# Shaping a minibinder for RNA polymerase subunit Rpo5

How can a small protein grip a surface where acidic, basic and nonpolar side chains lie side by side? Covering nonpolar groups is usually rewarding, but taking water away from a charge has a cost. This is the problem posed by our site on DNA-directed RNA polymerase subunit Rpo5.

Target sequence: MKIDIQQHDLVPKHEVISESEKELLQQNSDFDINDLPKIKINDPVVKELAKSHNISAGDVLKITRNSKTAGEFISYRIIIEG

Starting minibinder, 72 residues: SRAAEIAYTKYLRDDDVQDFKDDIQELKNFGKAMFIKPGPPPASVKALIRALKADMKEDRREFNQIIADLKQ

In silico complex, binder last:
């Protein structure tokens, strides 16, 4: 049985943000977004997203988690070559 | 097969735990900056880190229960 990572109840939502959103993120940041935590382009979650999106190194993932204690929590990763 | 389901569930558990650890590290490195969250901001970065650690432990327990059920 294969479980779709994006549809599993315990796995947070992963989405690739647009270049416009990436620019807004940098404008609203007091840090360089290239210093965000990294995720490799060959990571299974990125490969799953690549089935329906054009993904390249330098793209930013938005991770949305509905955490039971922390509440809704949004974080970001930058995609890198392996 | 049941063995394949167990292996995949362990992978999902480990991936989810690593995502939590990455989020916690991001908070430690950058503080509250750049977490875009609907609703009121958290009381403190420390409180948010504790909340994330608690949720990580709960998710790990839930995955471990799923694995145990598959082994029965």
């Amino acid at each position: 049985m294969k479980i779709d990572i994006q549809q599993h109840d315990l796995v947070p939502k992963h989405e690739v943000i647009s270049e416009s959103e990436k620019e807004l993120l940098q404008q609203n940041s007091d840090f360089d977004i290239n210093d965000l935590p990294k995720i490799k382009i060959n990571d299974p979650v990125v490969k799953e997203l690549a089935k329906s999106h054009n993904i390249s190194a330098g793209d930013v993932l938005k991770i949305t988690r509905n955490s039971k204690t922390a509440g809704e929590f949004i974080s970001y990763r930058i995609i890198i070559e392996g | 097969s049941r063995a394949a389901e167990i292996a995949y569930t362990k992978y999902l558990r480990d991936d989810d735990v690593q995502d939590f650890k990455d989020d916690i590290q991001e908070l430690k490195n950058f503080g509250k900056a750049m977490f875009i969250k609907p609703g009121p901001p958290p009381a403190s970065v420390k409180a948010l880190i504790r909340a994330l650690k608690a949720d990580m432990k709960e998710d790990r327990r839930e995955f471990n229960q799923i694995i145990a059920d598959l082994k029965q």

All structures and outcomes here are model predictions, untested by experiment. Each mutant is made from the incumbent, the best design so far, and compared with it. Edits always refer to binder residues.

## 1. M34A

Problem: M34 lies in the binder's loop. The starting design cannot be placed reliably on the target, so its contacts are unknown. Characterise the effect of M34A on binding.

Solution: Neutral: predicted binding is essentially unaltered, and the starting design remains the incumbent. The mutant's placement is also uncertain, so contacts offer no explanation.

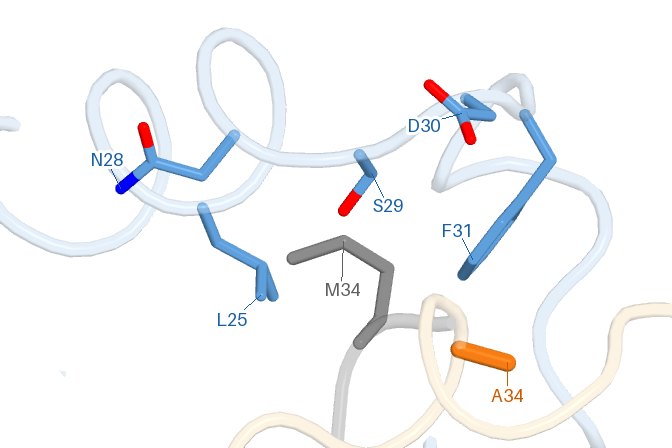
M34A with target residues N28, S29 and F31; close-ups show the old side chain in gray, the new one in orange and the target's residues in blue. Dashes in these pictures mark polar contacts in a single prediction; a bond that most other predictions lack is treated as absent in the text.

## 2. L12S

Problem: L12, in helix 1, likewise has no known partner. Would L12S make the binder better?

Solution: Probably not; predicted binding looks unchanged, and the edit is dropped. The small, polar serine only grazes the target's I5, perhaps too lightly to matter.

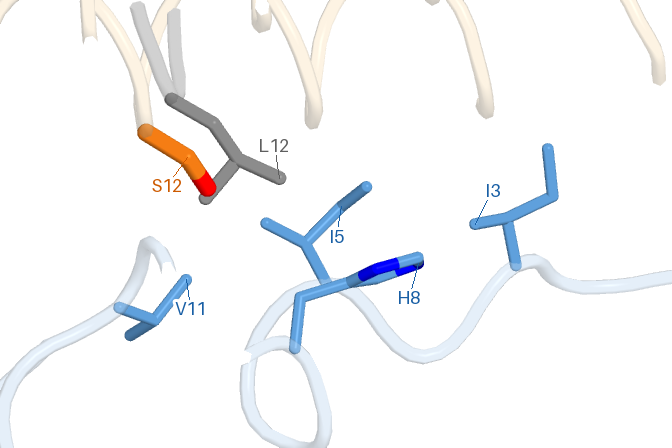
L12S with target residues I5, H8 and V11.

## 3. D19E and K37F

Problem: D19E lengthens an acid in helix 1, while K37F trades a loop charge for an aromatic ring. Neither old residue has reliable contacts. Do these edits weaken the interaction with the target?

Solution: No, the predicted interaction tightens greatly, and this mutant becomes the incumbent. E19 forms a salt bridge with the target's R65, hydrogen-bonds to H14 and rests against H14 and I63, while its backbone hydrogen-bonds to R77. The binder's F37 meets the target's F73. Both the acid's longer reach and the pairing of rings plausibly suit these strand residues, but their contributions cannot be separated.

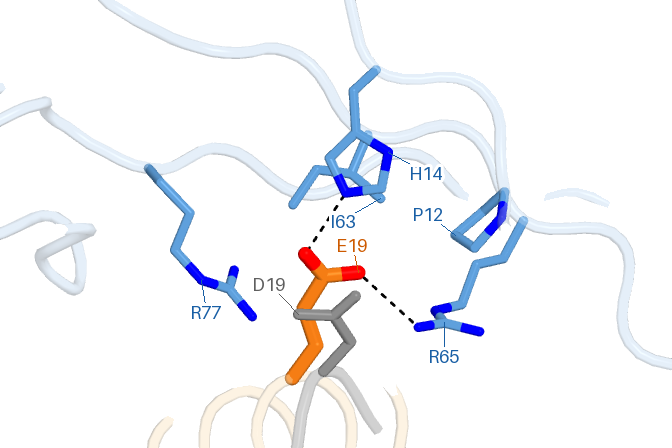
D19E with target residues H14, I63, R65 and R77.

## 4. D22Y

Problem: D22, in helix 1, just brushes the target's R77. How does D22Y look for binding?

Solution: Poor; predicted binding deteriorates sharply, so D22 stays. Tyrosine lies against R77, but the target's R65 switches its salt bridge from the binder's E19 to D23, and the binder's L12 and M34 lose contacts. A bulky ring in place of an acid may unsettle this basic patch.

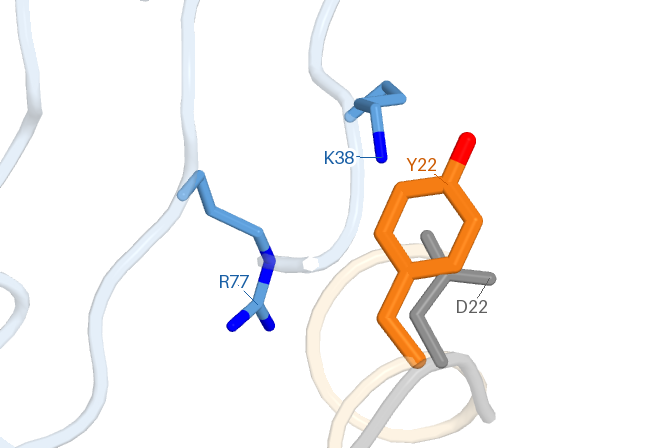
D22Y with target residues K38 and R77.

## 5. D23T and F37N

Problem: D23, in helix 1, forms a salt bridge with the target's R77, and the loop's F37 leans on the target's F73. Characterise the effect of D23T with F37N on binding.

Solution: Unfavourable: predicted binding suffers badly, and neither edit is kept. T23 touches the target's F73, and N37 hydrogen-bonds to the backbone of its A70. These contacts, and others gained elsewhere, apparently cannot replace the original charge pair and ring pair. Either edit could be responsible.

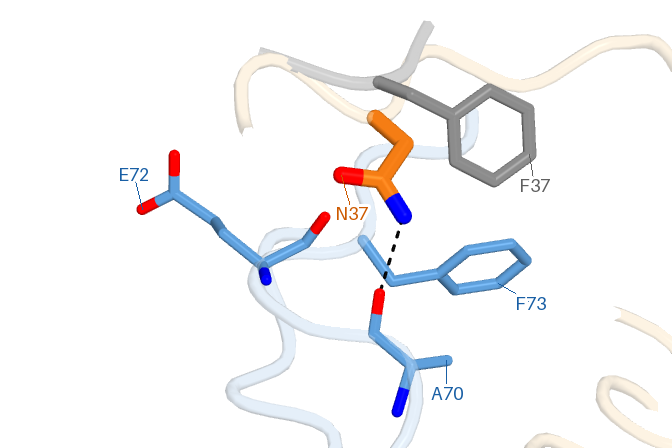
F37N with target residues A70, E72 and F73.

## 6. F35A and I36L

Problem: In the loop, F35 covers the target's F73 and S75. I36 nestles against the target's I74 and Y76, with a hydrogen bond between its backbone and that of I74. Would F35A with I36L make the binder better?

Solution: Probably not; predicted binding looks worse, and the incumbent stands. A35 keeps the contact with S75 but loses F73. The new leucine only skims the target's N28 and I74, without the backbone bond. The loop probably fits the target's strand less closely, though neither edit can be singled out.

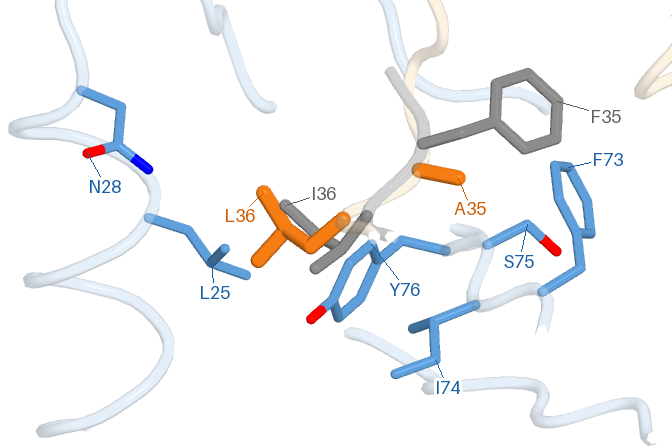
F35A and I36L with target residues F73, I74, S75 and Y76.

## 7. P38S

Problem: The loop's P38 sits against the target's E72 and I74. Does P38S weaken the interaction?

Solution: Yes, it weakens the predicted interaction, so proline stays. Serine hydrogen-bonds to E72 through both backbone and side chain, but this position and the binder's I36 both lose their packing with I74. Proline's rigid, nonpolar ring may be worth more than hydrogen bonds that must compete with water.

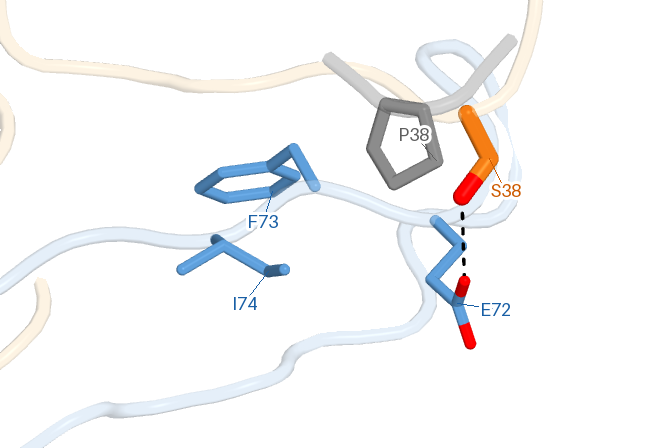
P38S with target residues E72, F73 and I74.

## 8. F37M

Problem: The loop's F37 rests against the target's F73. How does F37M look for binding?

Solution: Poor; modelled binding deteriorates, and F37 is retained. Methionine still reaches F73 and helix 2 gains contacts, while the binder's P42 leaves the target's A70. Nonpolar character alone seems insufficient: a flat, rigid ring probably matches F73 better than a flexible chain does.

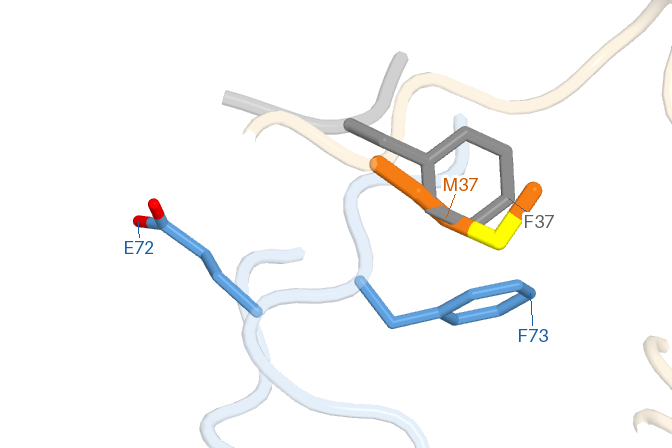
F37M with target residues E72 and F73.

## 9. E19W and F35T

Problem: E19, in helix 1, engages the target's H14, I63, R65 and R77, while the loop's F35 covers the target's F73 and S75. Characterise the effect of E19W with F35T on binding.

Solution: Unfavourable: predicted binding suffers severely, and both edits are discarded. The binder no longer has a dependable position on the target. Replacing the acid with a large ring, removing the loop's ring, or both could be the cause.

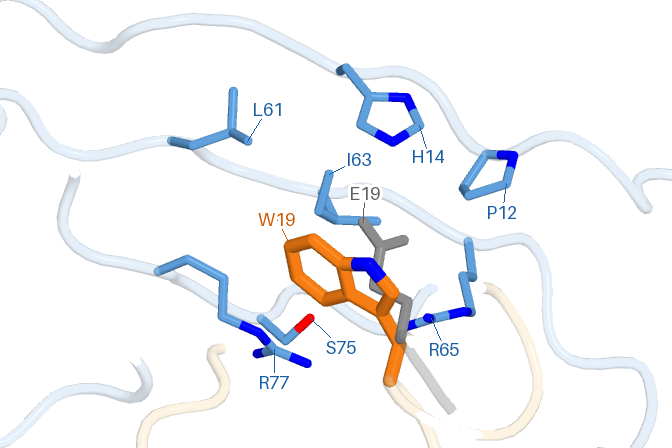
E19W with target residues H14, I63, R65 and R77.

## 10. E19R

Problem: From helix 1, E19 pairs with the target's R65 and also contacts H14, I63 and R77. Would the charge reversal E19R make the binder better?

Solution: Probably not; predicted binding looks far worse, so E19 stays. Arginine preserves the hydrogen bonds to H14 and R77, but loses I63 and brings a positive charge near R65. Exchanging attraction for repulsion likely contributes, even though the binder's D23 now pairs with R65.

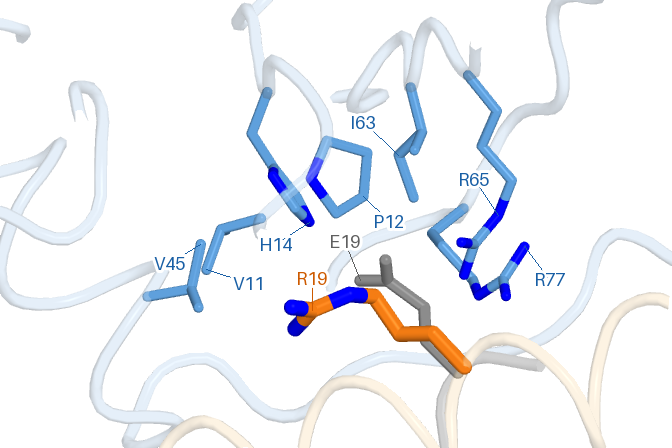
E19R with target residues H14, I63, R65 and R77.

## 11. M34G

Problem: In the incumbent, the loop's M34 lies across the target's F31, D35 and L36. Does M34G weaken the interaction?

Solution: No, the predicted interaction is essentially unaffected, and the incumbent keeps M34. Glycine makes only glancing contact with the target's F31 and I74 through Y76. Together with M34A, this suggests that the side chain adds little despite touching the target.

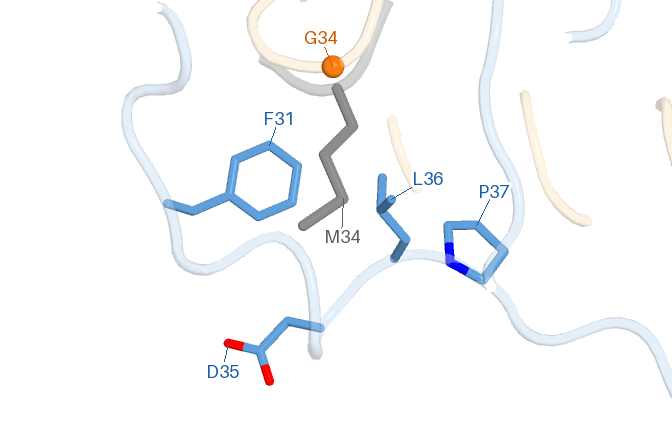
M34G with target residues F31, D35 and L36.

## 12. L48F

Problem: L48, in helix 2, scarcely reaches the target's A70. How does L48F look for binding?

Solution: Promising: predicted binding improves, giving a new incumbent. F48 settles against the target's A70 and F73. Further along the helix, A51 gains contact with the target's T69 and A70, and D55 hydrogen-bonds to the T69 backbone, although the binder's P42 leaves A70. The larger ring probably fills space that leucine leaves open.

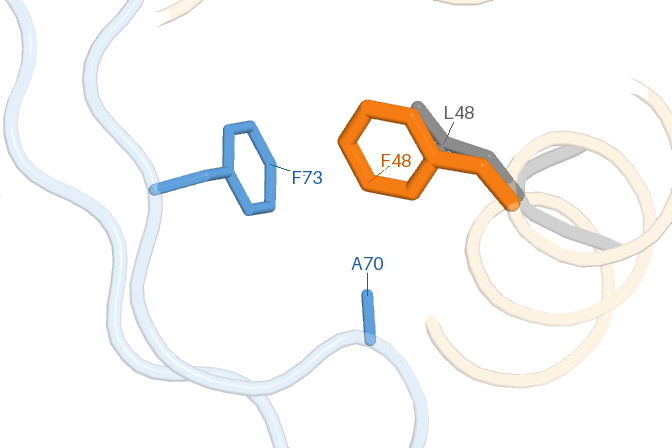
L48F with target residues A70 and F73.

## 13. Y11A

Problem: Y11, in helix 1, presses against the target's P44. Characterise the effect of Y11A on binding.

Solution: Favourable: computed binding improves, and the edit is carried forward. Alanine hardly reaches P44, so the contacts do not explain the gain. One possibility is that tyrosine crowds this part of the target's helix.

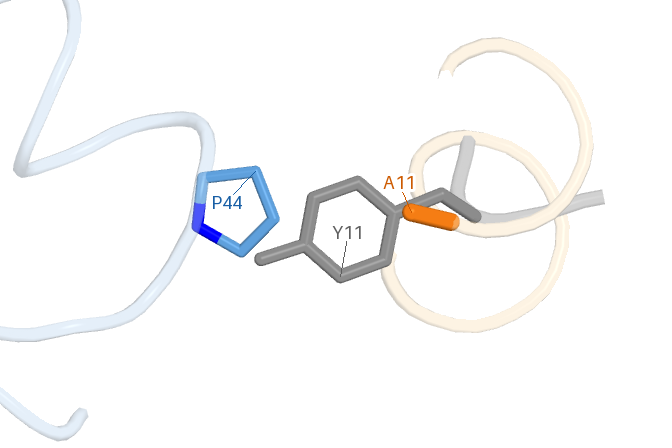
Y11A with target residue P44.

## 14. E19R

Problem: With A11 and F48 in place, E19 in helix 1 still pairs with the target's R65 and contacts H14, I63 and R77. Would E19R make this binder better?

Solution: Probably not; predicted binding looks worse, and E19 remains. Arginine keeps the hydrogen bonds to H14 and R77, and this time finds a salt bridge with the target's D43 and contact with its I39. As in mutant 10, it gives up the R65 pairing and I63 contact, for which the new partners seem inadequate substitutes.

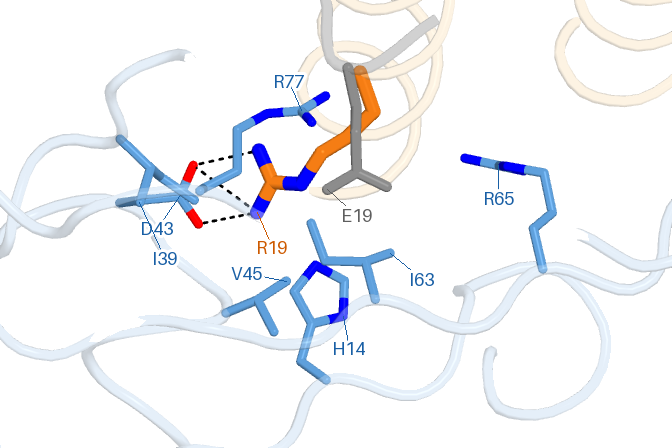
E19R with target residues H14, I39, D43 and R65.

## 15. D16W and D59M

Problem: D16 in helix 1 and D59 in helix 2 each form a salt bridge with the target's R65. Do D16W and D59M together weaken the interaction?

Solution: No, the modelled interaction is essentially unaffected, and the incumbent stands. W16 spreads over the target's I5, Q6 and V11, M59 meets its L10 and V11, and the binder's Y8 gains hydrogen bonds to the target's Q6 and E48. Meanwhile R65 loses the edited acids and its bridge to the binder's E19. The new contacts may roughly repay the lost charge pairs.

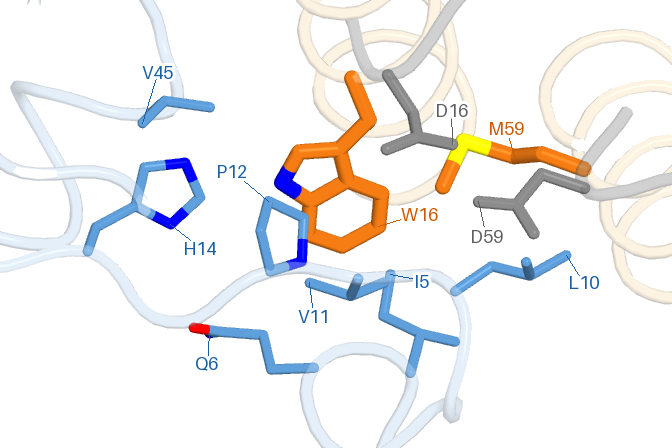
D16W and D59M with target residues I5, Q6, L10 and V11.

## 16. D15S

Problem: D15, in helix 1, sits near another acid, the target's D43. How does D15S look for binding?

Solution: Promising: predicted binding improves, and this mutant becomes the incumbent. Serine hydrogen-bonds to D43 and joins the binder's A11 and L12 against the target's P44. Replacing repulsion with a hydrogen bond probably lets helix 1 settle closer, outweighing the bonds lost between the binder's D55 and the target's T69.

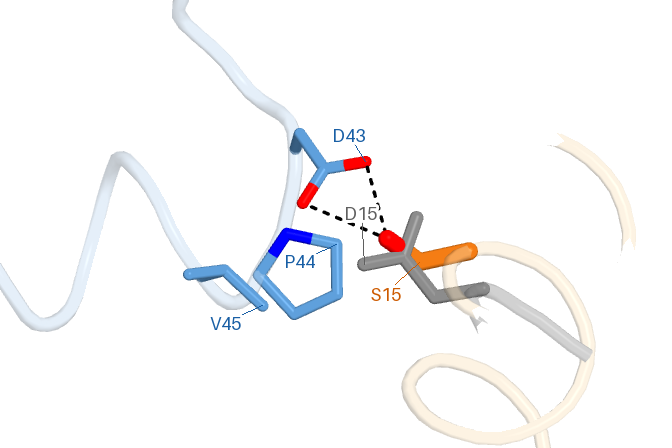
D15S with target residues D43, P44 and V45.

## What Rpo5 wants from a binder

Mutant 16 ranks best overall, carrying Y11A, D15S, D19E, K37F and L48F. It is predicted to bind far better than the starting design, with a confidently modelled interface.

Final sequence: SRAAEIAYTKALRDSDVQEFKDDIQELKNFGKAMFIFPGPPPASVKAFIRALKADMKEDRREFNQIIADLKQ

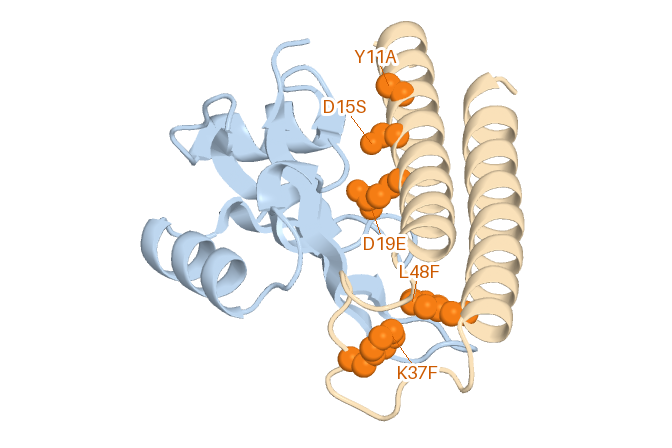
The final complex, with the target in pale blue, the binder in pale orange and side chains that differ from the start as orange spheres.

In helix 1, the predictions favour acids facing the target's R65 and R77. Glutamate at binder position 19 is the clearest case, with D16 and D23 also forming salt bridges. Near the target's D43 and P44, they favour small, uncharged side chains: alanine at 11 and serine at 15.

Around the target's F73, they favour aromatic rings at binder positions 37 and 48. They also favour keeping the loop's F35, I36 and P38 along the target's strand, although the evidence for F35 and I36 comes from paired edits. Position 34 is tolerant, and 16 and 59 together can trade charge for nonpolar contact.

In the binder, the predictions argue against arginine at 19, tyrosine at 11 or 22, aspartate at 15, and replacing the rings of F37 or P38 with flexible or polar side chains.